How does a small protein grip a surface that is part oily and part charged? That is the problem posed by our target, a bacterial DUF1330 domain-containing protein, where helices and strands set nonpolar side chains among arginines and glutamates. The structures are computed rather than measured, and each change in binding is a model's estimate of the interface.

Here is the target: MGQVNKDKAALAAMAAGDLGEPVVMLNLLRYREAAGDGAGVDGLTGREAYEAYGRAFAKLHPRFGGEPVWMGRALNSIIGDEEWDVVMLVRYPARRQFVDMMRDPEYLAIAPIRAAALADSRLIEMTQLLPKA

And here is the starting minibinder, our first baseline: MIAFDPKNPGAYLWDLLINIAGRIDDPERPLTPEERERARKDAAALLAEVKKTKGEDSPSYRIADFALRRLQ

Co-folded model of the target and the binder:
Amino acid sequence: MGQVNKDKAALAAMAAGDLGEPVVMLNLLRYREAAGDGAGVDGLTGREAYEAYGRAFAKLHPRFGGEPVWMGRALNSIIGDEEWDVVMLVRYPARRQFVDMMRDPEYLAIAPIRAAALADSRLIEMTQLLPKA
Amino acid sequence: MIAFDPKNPGAYLWDLLINIAGRIDDPERPLTPEERERARKDAAALLAEVKKTKGEDSPSYRIADFALRRLQ
Repeated sequence: MGQVNKDKAALAAMAAGDLGEPVVMLNLLRYREAAGDGAGVDGLTGREAYEAYGRAFAKLHPRFGGEPVWMGRALNSIIGDEEWDVVMLVRYPARRQFVDMMRDPEYLAIAPIRAAALADSRLIEMTQLLPKA
Repeated sequence: MIAFDPKNPGAYLWDLLINIAGRIDDPERPLTPEERERARKDAAALLAEVKKTKGEDSPSYRIADFALRRLQ
């Protein structure tokens, strides 16, 4: 069973930190072949359902402040047995903005579309060790 | 495809990343000629807007510039 829903305890730990500190979120995505039921994307592929989520997310974006800083198609896992379709890095100017997004009622309304699109995912909080180029 | 709106350039940037970029050279689900022309116009508009608001060194500018080059 893939991991597509947030860990409430991990989000609370993030919220307990310095809310003004910038953060970069690592997204690893693996699409389902067919989208899951119950989110209005029946009959679509997982990739198509993720695109529908992306359109819904894009309409909400002005409130959340995240800026994509890198995206790539994953090809081969040279070490390890995990397989991914997409890697995306998104920078938030403050940790608060990401925490507020994950709790926002309008975001929560579209999150099931993302869950229906993905077979597995990772969403990992990171701090920057080197300056961006 | 979300249409570019200068009042909300971030919406188009996200649509470009999630819905458009992967289809530019996709042999199975390529952009139609109409979609490609609209994407080219909207990516050019996005590029001009993010140049003004975020500058040429911003990730948003570099993303828009890269996409526009691939759309031509």

Every mutation is in the binder, and each design is compared with the baseline, the best so far.

## Design 1: positions 22 and 23

We begin in helix 1 with Gly22Val and Arg23Met, and predicted binding is weaker. Val22 reaches target Met71 and Met23 lies against target Arg47 and Glu51, but the binder loses hydrogen bonds from the Gly22 backbone to Arg47 and from Asn19 to Glu51. Either mutation could be responsible.

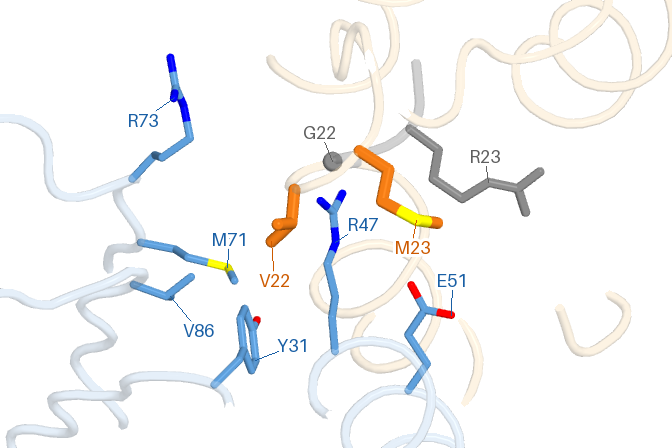
Gly22Val and Arg23Met near target Arg47, Glu51 and Met71, with old side chains gray, new ones orange and target residues blue. Throughout, dashed lines are the polar contacts of just the one model drawn; the text goes by what most predictions agree on, which may be fewer bonds.

## Design 2: positions 1 and 19

With Met1Arg and Asn19Tyr, computed binding goes down. Position 1 only grazes target Arg55 either way. Asn19 hydrogen-bonds to the backbone of target Glu51, whereas tyrosine finds no lasting partner, making it the likelier, though unproven, cause.

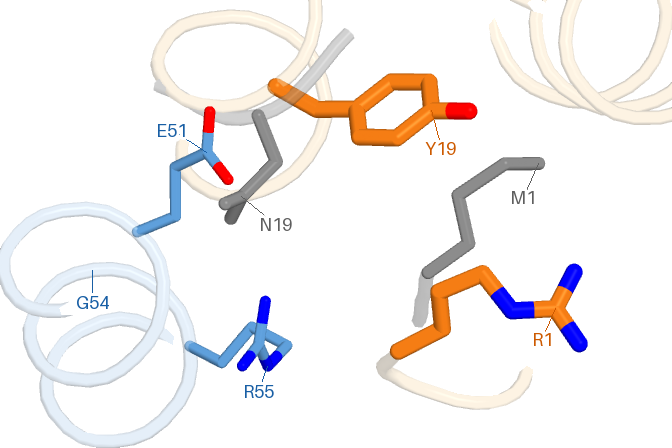
Asn19Tyr and Met1Arg with target Glu51, Gly54 and Arg55.

## Design 3: position 59

Pro59Lys, in helix 3, ranks far lower. Proline rests against Glu67 and Val69 on a target strand. With lysine, the model cannot place the binder reliably, so we have no new contacts to interpret.

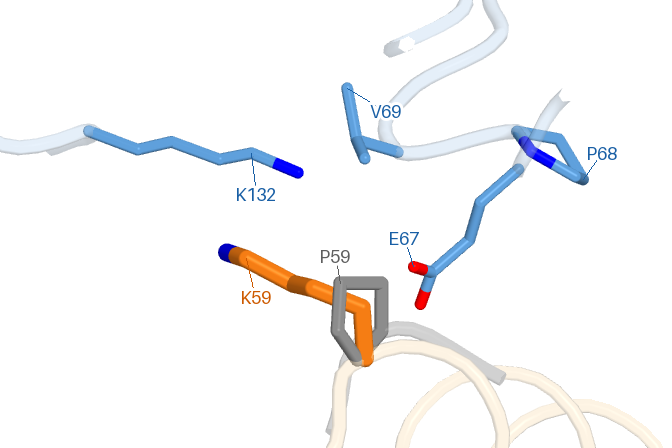
Pro59Lys with target Glu67, Pro68 and Val69.

## Design 4: positions 15 and 26

Asp15Glu together with Asp26His gives weaker predicted binding. Position 15 stays marginal, while histidine in the loop gives up Asp26's salt bridge to target Arg47. The hydrogen bonds from binder Asn19 and Gly22 also vanish. Losing the charge pair plausibly matters, though neither mutation is tested alone.

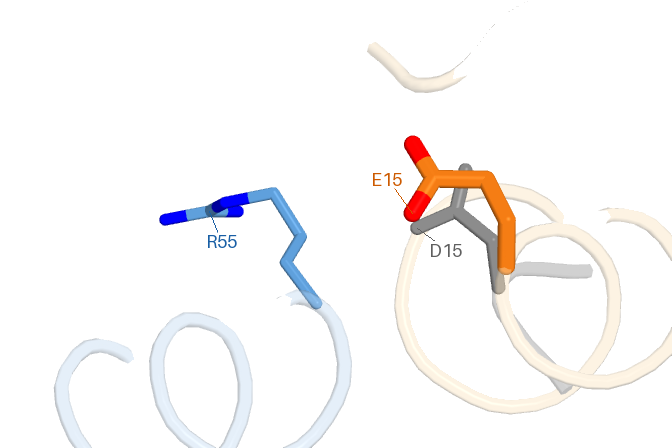
Asp15Glu beside target Arg55.

## Design 5: position 22

Next is Gly22Pro, and computed binding goes up. Glycine's backbone hydrogen bond to target Arg47 gives way to light contact with Arg47 and Met71. That hardly explains the gain; perhaps proline's ring usefully stiffens the backbone. This becomes the baseline.

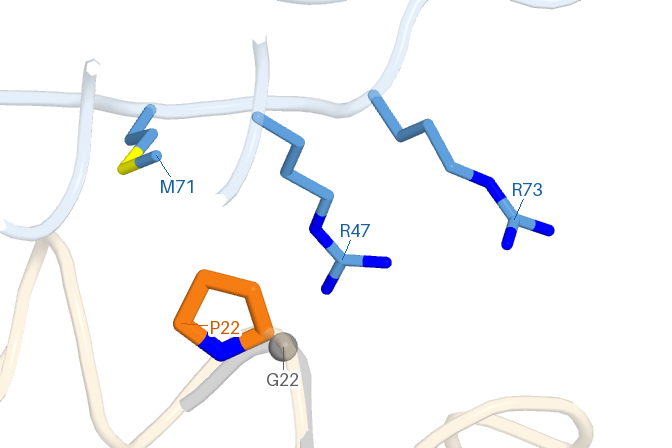
Gly22Pro with target Arg47, Met71 and Arg73.

## Design 6: position 14

Trp14Thr ranks lower. In helix 1, tryptophan spans target Phe57, Ala58, His61, Pro68 and Val90. Threonine hydrogen-bonds to His61 but no longer reaches Pro68 or Val90. Despite some new contacts elsewhere, this hydrophobic patch seems to need the large ring.

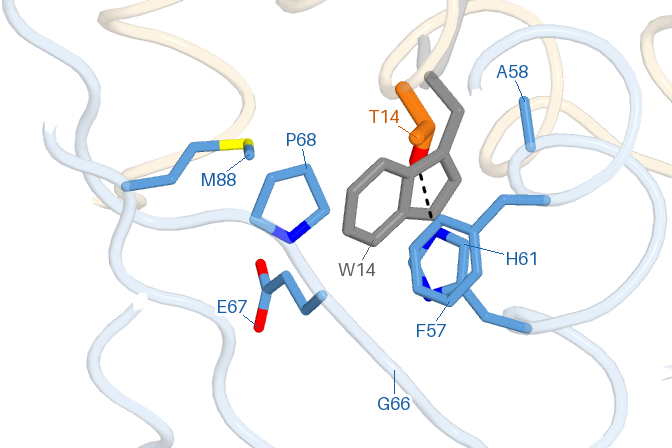
Trp14Thr with target Phe57, Ala58, His61 and Pro68.

## Design 7: positions 11 and 17

For Ala11Val with Leu17Val, predicted binding is stronger. Where alanine skimmed the surface, Val11 sits against target Ala58 and Pro62. Val17 keeps target Pro68 and Met71 but lets go of Met88, and binder Trp14 gains a hydrogen bond to the target's Gly66 backbone. Helix 1 may fit more snugly, but we cannot divide the credit. Both valines join the baseline.

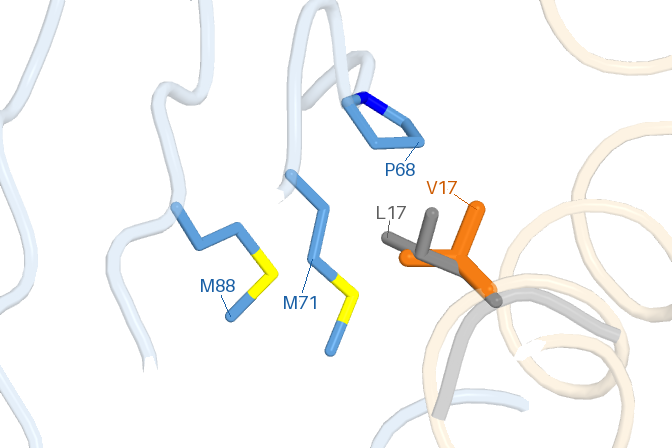
Leu17Val with target Pro68, Met71 and Met88.

## Design 8: position 15

Asp15Tyr ranks higher. Aspartate only brushed target Arg55 and Ala58, while tyrosine lies against Arg55, and aromatic rings generally pair well with arginine's flat, charged group. Binder Asn8 also picks up target Pro62, and Pro22 settles onto target Met71, although Trp14 loses its hydrogen bond to His61. We carry Tyr15 forward.

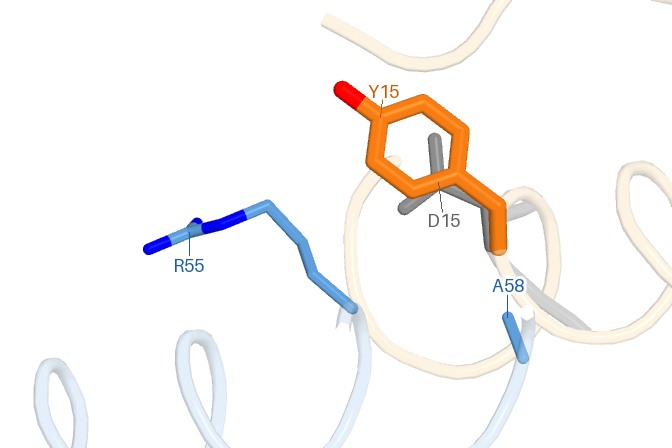
Asp15Tyr with target Arg55 and Ala58.

## Design 9: position 13

With Leu13Lys in helix 1, predicted binding is weaker. Leucine's contact with target Pro68 is traded for a salt bridge to Glu67, and binder Lys54 loses its own bridge to that glutamate. The charge pair has apparently just moved, at the cost of nonpolar packing.

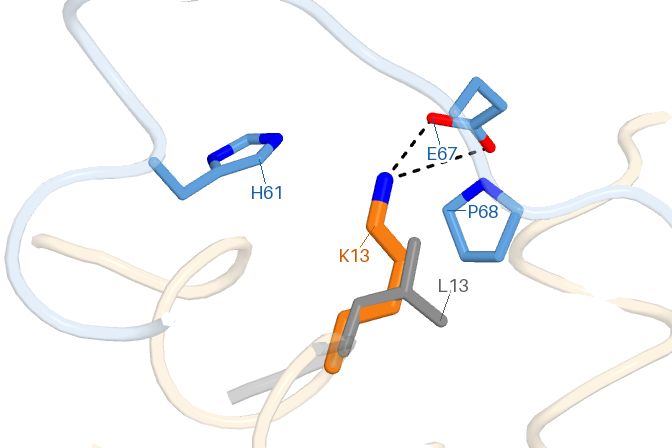
Leu13Lys with target His61, Glu67 and Pro68.

## Design 10: positions 23 and 63

Now Arg23Trp and Ile63Asn: computed binding goes down sharply. Trp23 engages target Tyr31, Arg47 and Arg73, where arginine made only glancing contact. In helix 3, Asn63 hydrogen-bonds to the target's Pro68 backbone but surrenders isoleucine's packing against Pro68 and Val69. The binder's Pro22 backbone also loses a hydrogen bond to Arg47. Either mutation may account for the drop.

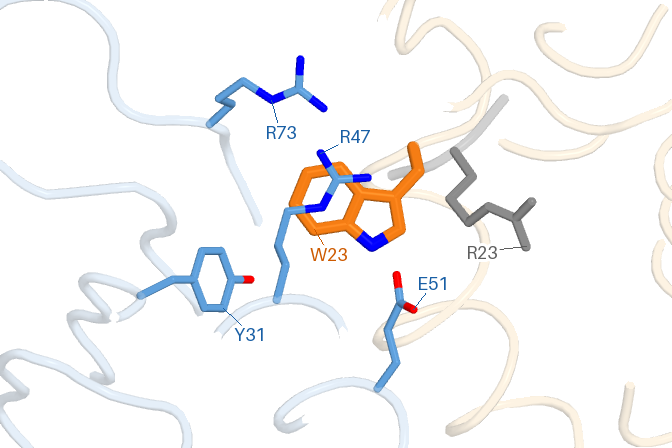
Arg23Trp with target Tyr31, Arg47 and Arg73.

## Design 11: position 23

Arg23Gln on its own ranks lower. Both side chains are at the fringe of target Arg47, but glutamine drops the faint contact with Glu51, and binder Arg29 loses its salt bridge to target Glu48. Every replacement tried here removes a positive charge, which may help near these glutamates.

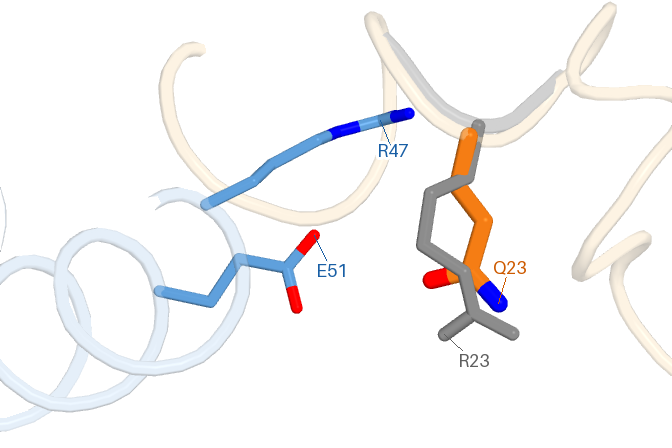
Arg23Gln with target Arg47 and Glu51.

## Design 12: position 57

Asp57Glu leaves predicted binding about the same, and the baseline stays. This loop aspartate scarcely meets target Lys132, and glutamate has no consistent partner, so little is at stake.

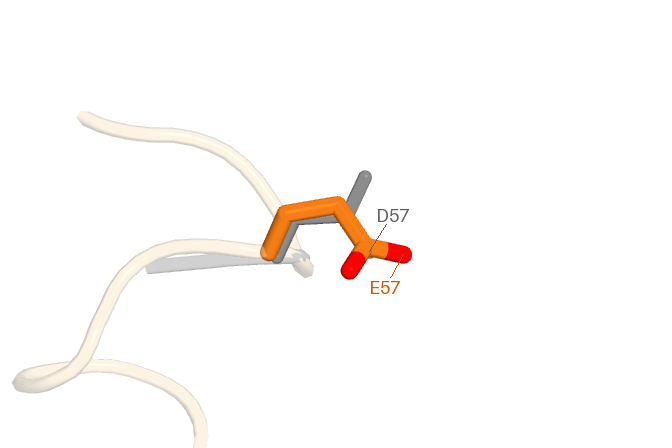
Asp57Glu, with no target residue close enough to be drawn.

## Design 13: position 13

Computed binding for Leu13Pro goes down. Proline keeps only a faint touch on target Pro68, and binder Asn8 loses target Pro62. Proline also lacks the backbone NH that a helix uses, so it may disturb helix 1.

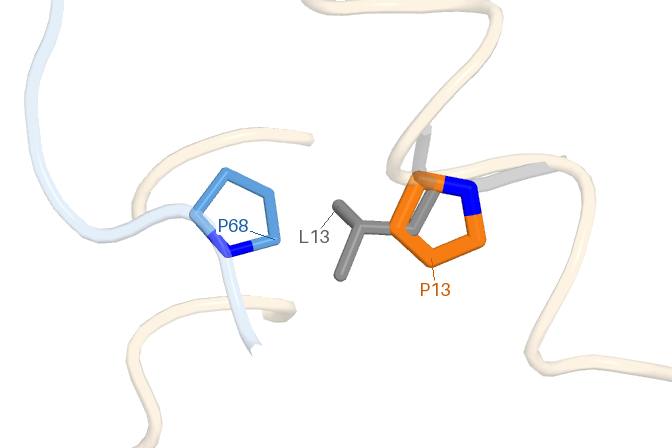
Leu13Pro beside target Pro68.

## Design 14: position 59

Pro59Arg yields weaker predicted binding. Arginine still contacts target Glu67 and Val69, but the neighbors suffer: Glu67 loses its salt bridge to binder Lys54 and its hydrogen bond to the Ser60 backbone, and binder Leu13 leaves target Pro68.

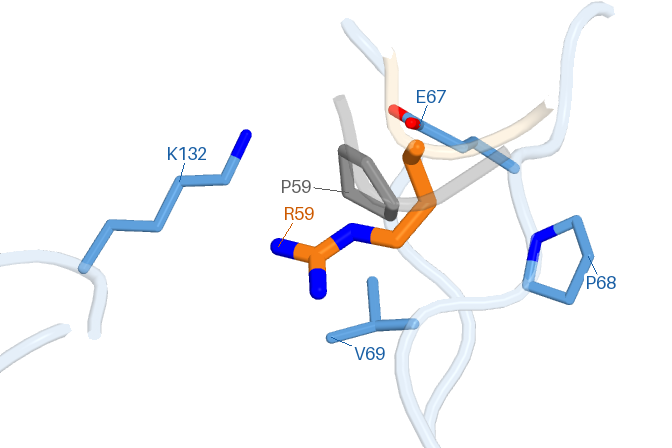
Pro59Arg with target Glu67, Pro68 and Val69.

## Design 15: position 13

Leu13Phe ranks far lower. Phenylalanine meets target Pro68 just as leucine does, and the contacts do not explain so large a fall. Binder Asn8 does lose target Pro62, as with lysine and proline here, suggesting that leucine's shape helps position the preceding loop.

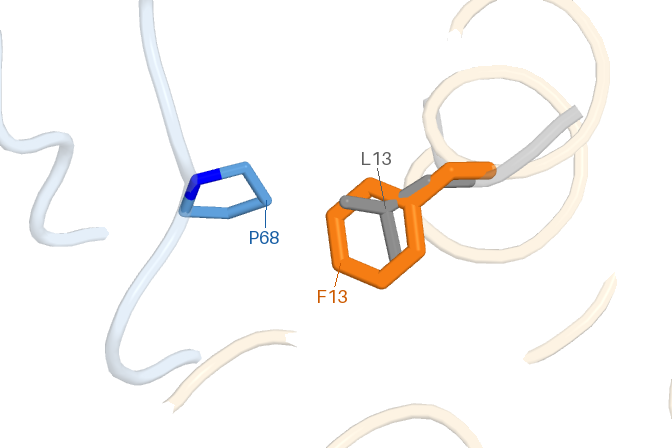
Leu13Phe beside target Pro68.

## Design 16: position 59

With Pro59Gly, computed binding goes down. Glycine loses target Val69 and only grazes Glu67, whose salt bridge to binder Lys54 again disappears. Since long and tiny replacements both rank lower, proline's compact, rigid ring probably helps seat helix 3.

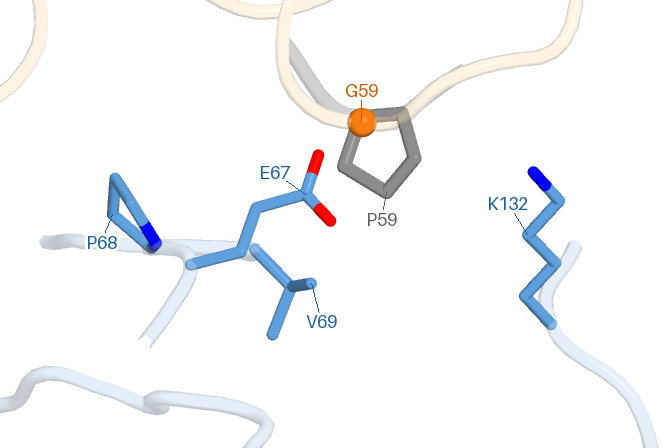
Pro59Gly with target Glu67, Pro68 and Val69.

## What this target wants

The best design is design 8, carrying Ala11Val, Asp15Tyr, Leu17Val and Gly22Pro. It ranks far higher than the start, with a confidently predicted interface.

Its sequence is: MIAFDPKNPGVYLWYLVINIAPRIDDPERPLTPEERERARKDAAALLAEVKKTKGEDSPSYRIADFALRRLQ

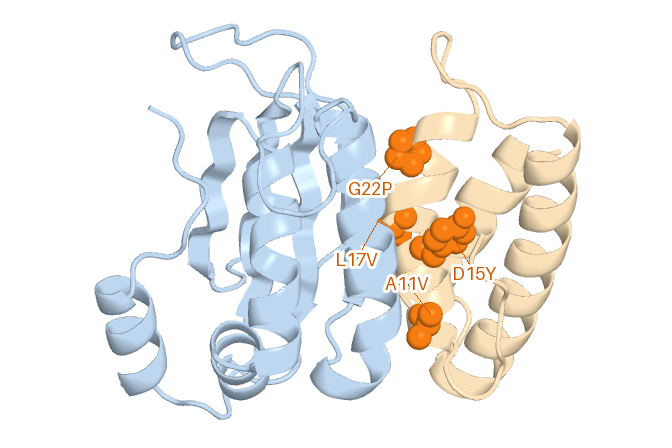
The final complex, with the target pale blue, the binder pale orange and side chains that differ from the start as orange spheres.

The predictions favor a nonpolar face on helix 1, built around a large aromatic at binder position 14. Around it, they favor leucine at 13, the valine pair at 11 and 17, tyrosine at 15 against target Arg55, and proline at 22. Helix 3 covers the target strand with rigid Pro59 and nonpolar Ile63, although Ile63 is never tested alone.

At the rim, the favored design keeps Arg23 and a polar network: binder Asn19 with target Glu51, Asp26 with Arg47, Arg29 with Glu48 and Glu51, and Lys54 and Ser60 with Glu67. The predictions argue against shrinking Trp14, replacing Leu13 or Pro59, and trading nonpolar packing for a new polar contact.